Designing a nanobody against a bacterial DUF4286 family protein

An alanine at the end of a helix marks this site on the target, a bacterial DUF4286 family protein. Small as it is, it offers a binder both a methyl group to rest against and an exposed backbone for hydrogen bonds. Charged side chains line the same helix, which leads through a short loop into a strand.

Target sequence: MSTVYEVDLDLDAAIAEDYLAWLREHVAEILALPGFVDAQIQAVRDPAPASDRVRLCVSYRLDGPASLEAYLRDHAPRLRAQGMERFGGRFSASRRVMDILPR

Starting nanobody: QVQLQESGGGLVQAGGSLRLSCAASGSTFRIYSMGWYRQAPGKQRELVAVISSESTYYADSVKGRFTISRDNAKNTVYLQMDSLRPEDTAVYYCNAVVSGELFRRYWGQGTQVTVSS

A model of the two together, with the target as the first chain:
């Protein structure tokens, strides 16, 4: 349980309700894949987004960086395409990968 | 908490068919996706199929032979396995993704499938 994959989403507020309903299903599909442990969807409160935007963060925890590399190779293209097909032009995403440090 | 119970495993000759079922029960959490993994002796557990409200996914090794489906009213997932081969012999595990404070995975106890030549 050493890897966090974080997806930062910037949404047009007009699609945010529909996007979030879809996102819950999408996150659950990803979490069913090898090496994923759990996930959380957070709404960004501070810094506050502009009034016409909604910012979300999805944090996925994986059992290690090898599982994330396999996900990016074997599954990510088709799963990223789902969002682009439904909502392309109305959202942007940025991503980062982090290791969980020992306590 | 969510409890998963698999059924439908057994012994079958190569070329035959089996249908696995997995019923979910427990707390008030919503089940968002369900799936099947398998583990053959001495091997890593591997993904077989996943179903969500939006899509299905199949591992290449089972495409065209296996079909995943679900009955949301019964919180039950099914795996129809056709054209079975000896290499499909494994313990099959049900998996569910459930939302609460966070999205979590739950696993069943497994059901044995044995395909004889």
């Amino acid at each position: 349980m050493s890897t966090v994959y974080e997806v930062d989403l910037d949404l047009d507020a007009a699609i945010a309700e529909d996007y979030l309903a879809w996102l819950r299903e999408h996150v659950a599909e990803i979490l069913a894949l090898p090496g994923f442990v759990d996930a959380q969807i957070q709404a960004v409160r501070d810094p506050a987004p502009a009034s016409d935007r909604v910012r979300l963060c999805v944090s996925y925890r994986l059992d290690g960086p090898a599982s994330l590399e396999a996900y990016l190779r074997d599954h990510a293209p088709r799963l990223r395409a789902q969002g682009m097909e439904r909502f392309g032009g109305r959202f942007s995403a940025s991503r980062r990968v982090m290791d969980i440090l020992p306590r | 908490q969510v409890q998963l119970q698999e059924s439908g495993g057994g012994l079958v000759q190569a070329g035959g068919s089996l249908r696995l079922s997995c019923a979910a029960s427990g707390s008030t959490f919503r089940i968002y996706s369900m799936g099947w993994y398998r583990q053959a002796p001495g091997k890593q557990r591997e993904l077989v199929a996943v179903i969500s409200s939006e899509s299905t996914y199949y591992a290449d090794s089972v495409k065209g032979r296996f079909t995943i489906s679900r009955d949301n009213a019964k919180n039950t997932v099914y795996l129809q396995m056709d054209s079975l081969r000896p290499e499909d012999t494994a313990v099959y595990y049900c998996n569910a993704v459930v939302s609460g404070e966070l999205f979590r995975r739950y696993w069943g106890q497994g059901t044995q499938v044995t395909v004889s030549s």

The structures and effects on binding described here are computed estimates, and none has been measured. Numbering runs sequentially along each chain, without an antibody scheme. Target residues are always identified as such, and all others belong to the binder, whose binding loops are CDR1, CDR2 and CDR3. Each variant is made from and compared with the incumbent, the best design so far.

1. Is S33L/S55I/L102V a gain-of-affinity change? S33 in CDR1 hydrogen bonds to the backbone of target A28, S55 in CDR2 bonds to target E29, and L102 in CDR3 lies against target D38 and Q40. Prediction: No, computed affinity falls sharply. The new leucine touches target E29 and A32, I55 touches target E29, and V102 keeps only target Q40. Both serine hydrogen bonds are gone, and nonpolar contact with a glutamate is probably a poor substitute.

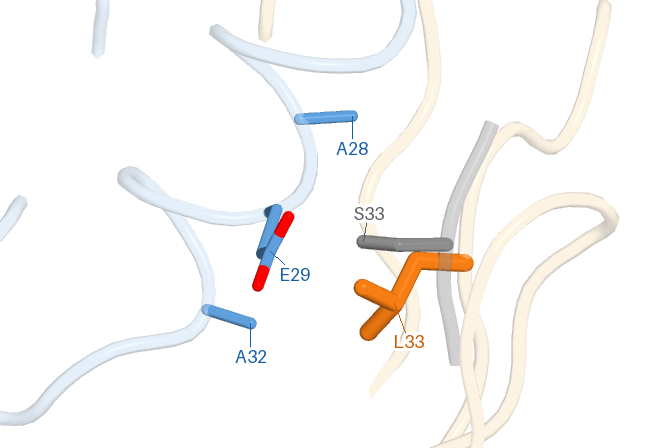
S33L beside target A28, E29 and A32, with the old side chain gray, the new one orange and target residues blue. Each close-up shows one of several predicted models, with close polar atoms joined by dashes; a bond that most other predictions lack is treated as absent in the text.

2. Does Y32S/S33F/R105L retain less affinity than the incumbent? Y32 in CDR1 covers target R24, E25 and A28, and S33 bonds to target A28. R105 in CDR3 hydrogen bonds to the backbone of target L31, A32, L33 and F36. Prediction: Yes, it is expected to retain far less. No reliable binding arrangement emerges. Helix ends expose carbonyl oxygens that suit a positive hydrogen bond donor, so leucine at 105 is one plausible cause.

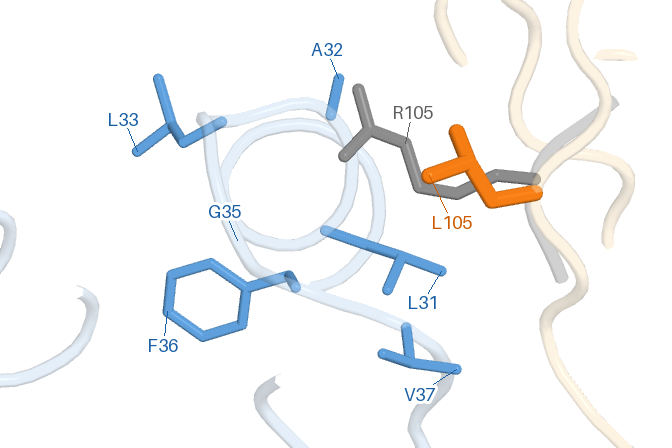
R105L beside target L31, A32, L33 and F36.

3. Would Y32P/Y57S/R105G compromise the binder's hold? Y32 rests on the target helix, R105 bonds to its end, and Y57 in CDR2 leans on target H75 and R78. Prediction: Yes, the modelled hold weakens severely. The binder cannot be placed with confidence, perhaps because large side chains vanish from separate parts of the interface at once.

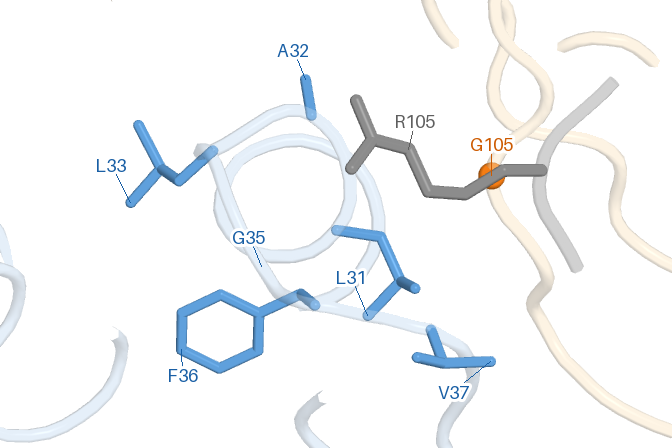
R105G with the target stretch from L31 to V37.

4. Does S52D/Y57F bring a gain in affinity? S52 in CDR2 only grazes target E25 and E29, while Y57 contacts target H75 and R78. Prediction: No, predicted affinity drops steeply. The new contacts are uncertain. Aspartate may be repelled by the target's glutamates, though the missing tyrosine hydroxyl could also matter.

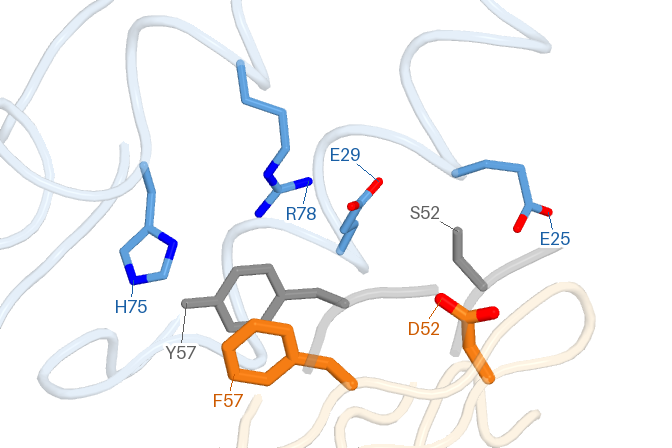
Y57F and S52D with target E25, E29, H75 and R78.

5. Does R30K/S99E/L102R retain less affinity than the incumbent? R30 in CDR1 forms a salt bridge with target E25, S99 in CDR3 has no steady partner, and L102 touches target D38 and Q40. Prediction: No, it is predicted to hold more, and it becomes the incumbent. E99 forms a salt bridge with target R24. R102 forms another with target D38 and hydrogen bonds to target Q40, while K30 hardly reaches target E25. The new charge pairs probably outweigh the lost one.

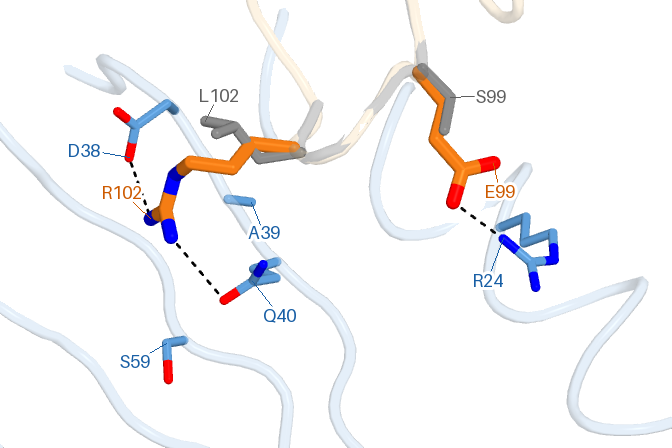
L102R and S99E with target R24, D38, A39 and Q40.

6. Would Y32K/F103S loosen the hold on the target? Y32 lies along the target helix. F103 in CDR3 nestles between helix and strand, among target R24, V27, A28, A39 and I41, and its backbone bonds to that of target A39. Prediction: Yes, a much weaker hold is expected. No dependable complex forms in the model. Serine probably leaves the largely nonpolar pocket unfilled, although its effect is not separated from that of Y32K.

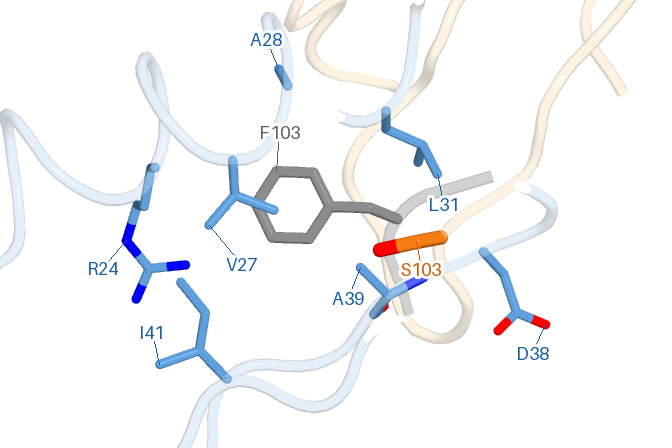
F103S laid onto the incumbent's pose, near target R24, V27, A28, A39 and I41.

7. Is Y32D/F103Q an affinity-raising pair? Both original rings touch target R24 and A28, with Y32 also reaching target E25 and F103 reaching the strand. Prediction: No, it greatly reduces computed affinity. The binder's position is again unresolved. Polar glutamine seems ill suited to the pocket, and aspartate would bring negative charge near target E25.

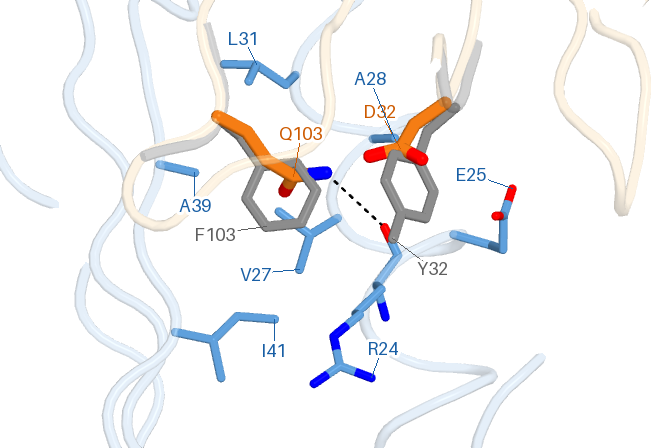
F103Q and Y32D with target R24, E25, V27, A28 and I41.

8. Does R102G/F103L/R105K keep less affinity than the incumbent? R102 pairs with target D38, F103 fills the pocket, and R105 bonds to the end of the target helix. Prediction: Yes, far less in the model. G102 loses the salt bridge. L103 keeps the backbone bond but lies against only target V27 and L31, while K105 preserves most of arginine's bonds. The losses at 102 and 103 look the likelier causes.

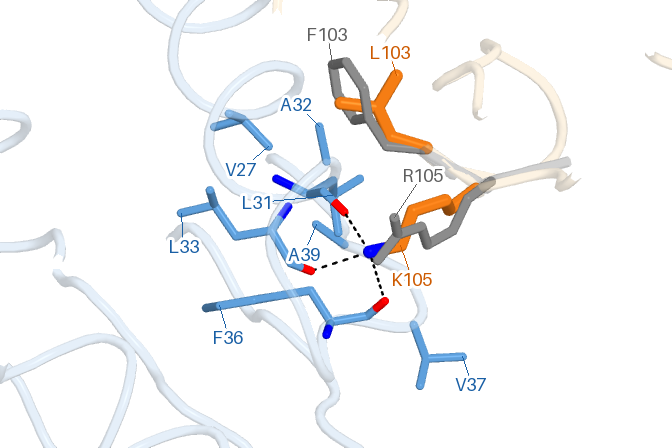
R105K and F103L with target V27, L31, A32, F36 and A39.

9. Would S55L/V97Y/E101R compromise the hold? S55 bonds to target E29. In CDR3, V97 sits against target A28, L31 and A32, and E101 makes a backbone hydrogen bond with target Q40. Prediction: Yes, the predicted hold suffers badly. There is no trustworthy structure to inspect. Tyrosine may be too large for valine's place against the helix, and leucine cannot supply serine's hydrogen bond.

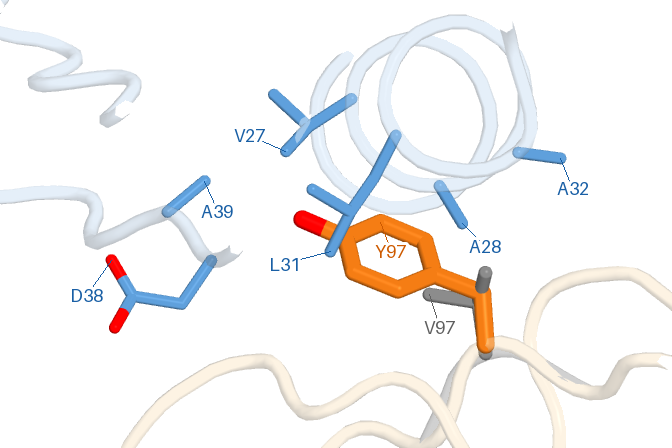
V97Y laid onto the incumbent's pose, near target A28, L31 and A32.

10. Does S33E/S53E/F103L improve affinity? S33 bonds to the backbone of target A28, S53 in CDR2 bonds to target E25, and F103 occupies the pocket. Prediction: No, modelled affinity is much lower. The binder finds no convincing placement. The added glutamates would face a helix already carrying target E25 and E29, so repulsion may compound the loss of the aromatic ring.

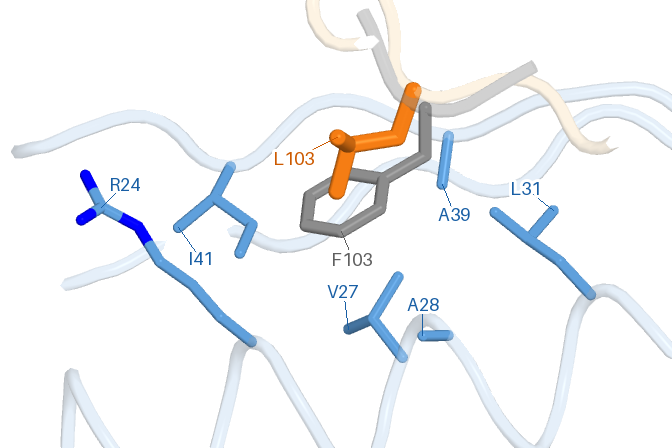
F103L among target R24, V27, A28, L31, A39 and I41.

11. Does S55G/Y57G/V97G retain less affinity than the incumbent? S55 engages target E29, Y57 meets target H75 and R78, and V97 covers the helix's nonpolar face. Prediction: Yes, it is computed to retain much less. How it would sit is unclear. Glycine strips away all these side chains and may also make the loops too flexible.

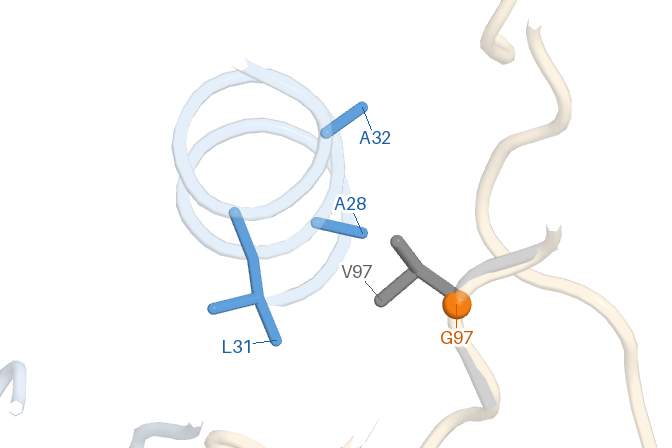
V97G laid onto the incumbent's pose, beside target A28, L31 and A32.

12. Would E54G/E99L weaken the hold? E54 in CDR2 forms a salt bridge with target R86, as E99 does with target R24. Prediction: Unlikely; the modelled hold stays about the same, and the incumbent remains. G54 has no steady contact, L99 rests against target R24, and the hydrogen bonds from S53, S55 and E101 disappear. The contacts do not readily explain why so many losses cost so little.

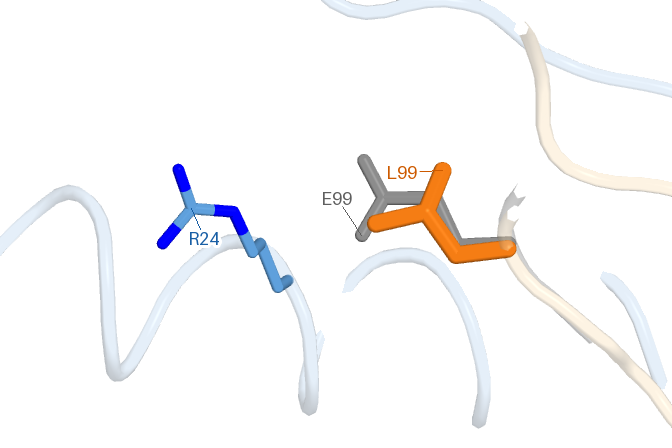
E99L next to target R24.

13. Is Y57N/R102H/R105N a gain-of-affinity combination? Y57 contacts target H75 and R78, R102 engages target D38 and Q40, and R105 caps the target helix. Prediction: No, expected affinity falls a long way. N57 merely brushes target E29, and H102 keeps target Q40 but loses the salt bridge. N105 bonds to the backbone of target L31, F36 and V37. Y32 gains bonds to target E25, but L47 and V50 lose their contacts. Reduced positive charge and lost packing may both contribute.

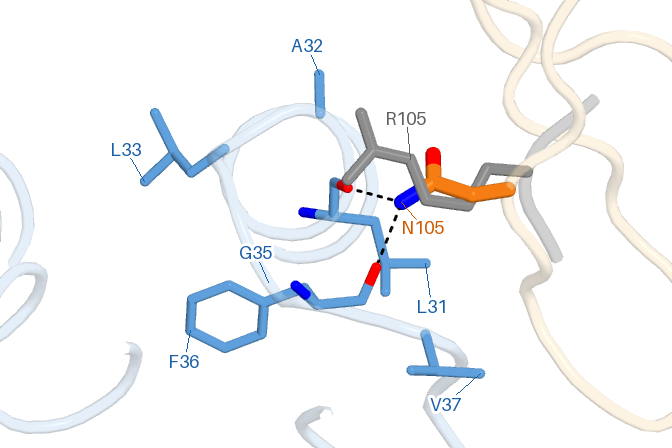
R105N with target L31, A32, F36 and V37.

14. Does S33T/S52G keep less affinity than the incumbent? S33 touches target A28 and bonds to its backbone, while S52 scarcely meets target E29. Prediction: No, its predicted affinity is higher, and both mutations are carried forward. T33 keeps serine's contacts, and G52 makes no lasting ones, so the contacts leave the gain unexplained. Threonine's extra methyl may improve the fit, or glycine may let CDR2 settle.

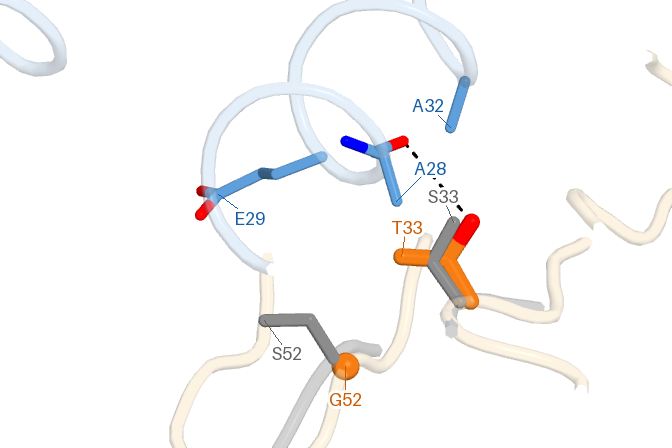
S33T and S52G with target A28, E29 and A32.

15. Would K30Y/V50M/F103Y compromise the hold? In this incumbent, K30 forms a salt bridge with target E25, V50 in CDR2 touches target A32, and F103 fills the pocket. Prediction: Yes, the computed hold is far weaker. Y103 keeps the pocket contacts, adds target L31 and bonds to the backbone of target R24. Y30 hydrogen bonds to target E25, M50 spreads over target E29, A32 and L33, and the salt bridges from 30 and 99 disappear. Crowding by methionine or the lost charge pairs could be responsible.

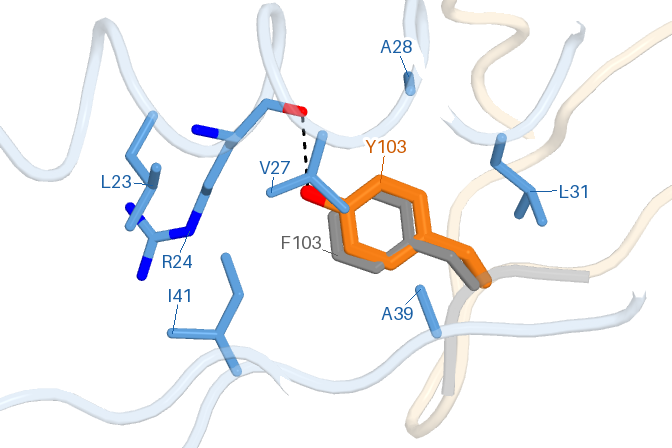
F103Y among target R24, V27, A28, L31, A39 and I41.

16. Does Y32G/F103Y/R104L bring a gain in affinity? Y32 covers target R24, E25 and A28, F103 sits in the pocket, and R104 in CDR3 just skims target L31. Prediction: No, predicted affinity is essentially unchanged, so the incumbent stays. Y103 again bonds to the backbone of target R24, G32 and L104 make only glancing contact, and E99 loses its salt bridge. Tyrosine at 103 appears tolerable and the ring at 32 dispensable here, though gains and losses may be cancelling.

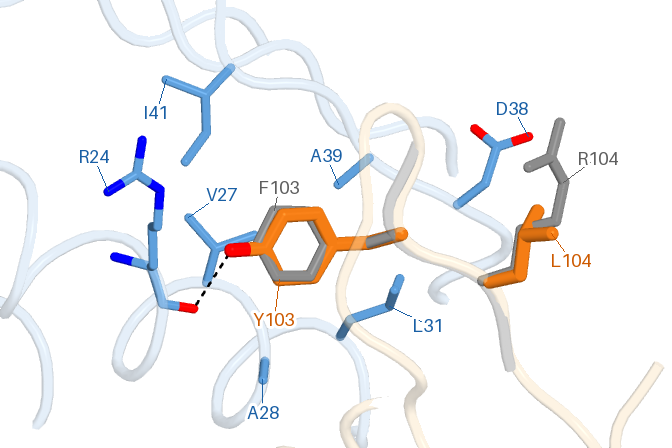
F103Y and R104L with target R24, L31, D38, A39 and I41.

17. Does F29G/Y32K/R105K retain less affinity than the incumbent? F29 in CDR1 has no stable target contact, Y32 lies over target R24, E25 and A28, and R105 bonds to the helix end. Prediction: No, it is expected to hold more, and it becomes the incumbent. K32 forms a salt bridge with target E25 as K30 gives up its own, and T33 loses its backbone bond. K105 still bonds to target L31, L33 and F36. Lysine at 32 may suit the acidic surface, but no mutation is tested alone. Both lysines also appear in much poorer variants, which suggests that the accompanying mutations did the damage there.

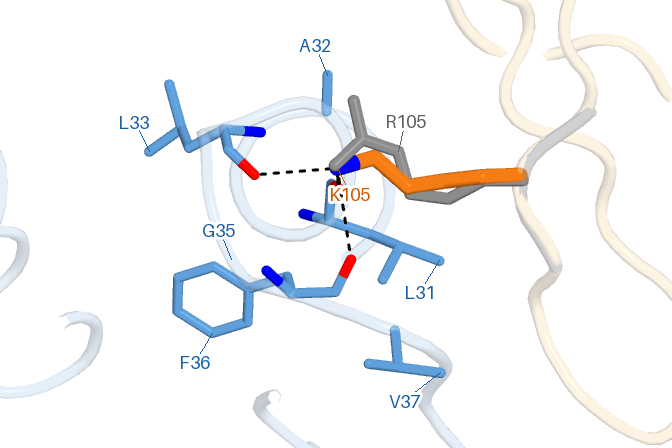
R105K beside target L31, A32, L33 and F36.

The best design overall is variant 17, which is predicted to bind far better than the starting nanobody. It carries F29G/R30K/Y32K/S33T/S52G/S99E/L102R/R105K.

Final sequence: QVQLQESGGGLVQAGGSLRLSCAASGSTGKIKTMGWYRQAPGKQRELVAVIGSESTYYADSVKGRFTISRDNAKNTVYLQMDSLRPEDTAVYYCNAVVEGERFRKYWGQGTQVTVSS

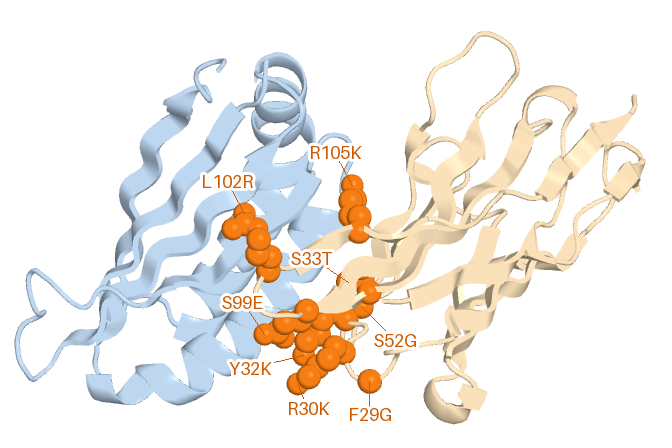
The whole final complex, with the target pale blue, the binder pale orange and side chains that differ from the start as orange spheres.

What does this target want from a binder? Because every variant combines mutations, preferences at single positions are inferences. The predictions favor an aromatic ring at 103 between the target's helix and strand, with phenylalanine retained and tyrosine tolerated in one setting. They favor lysine or arginine at 105 for the exposed backbone at the helix end. Compact side chains suit the surface around target A28 and A32: valine at 50 and 97, and threonine or serine at 33. Framework residues Y37 and L47 rest on target P34, but their importance is untested.

Around this core, the predictions favor complementary charge: arginine at 102 for target D38, lysine at 32 for target E25 and, less decisively, glutamates at 99 and 54 for target R24 and R86. They also favor keeping serines at 53 and 55 beside the target's glutamates, and tyrosine at 57 against target H75 and R78. The changes to avoid, on these predictions, are acidic residues at 33, 52 or 53, bulky ones at 33, 50, 55 or 97, a nonaromatic residue at 103 and an uncharged one at 105.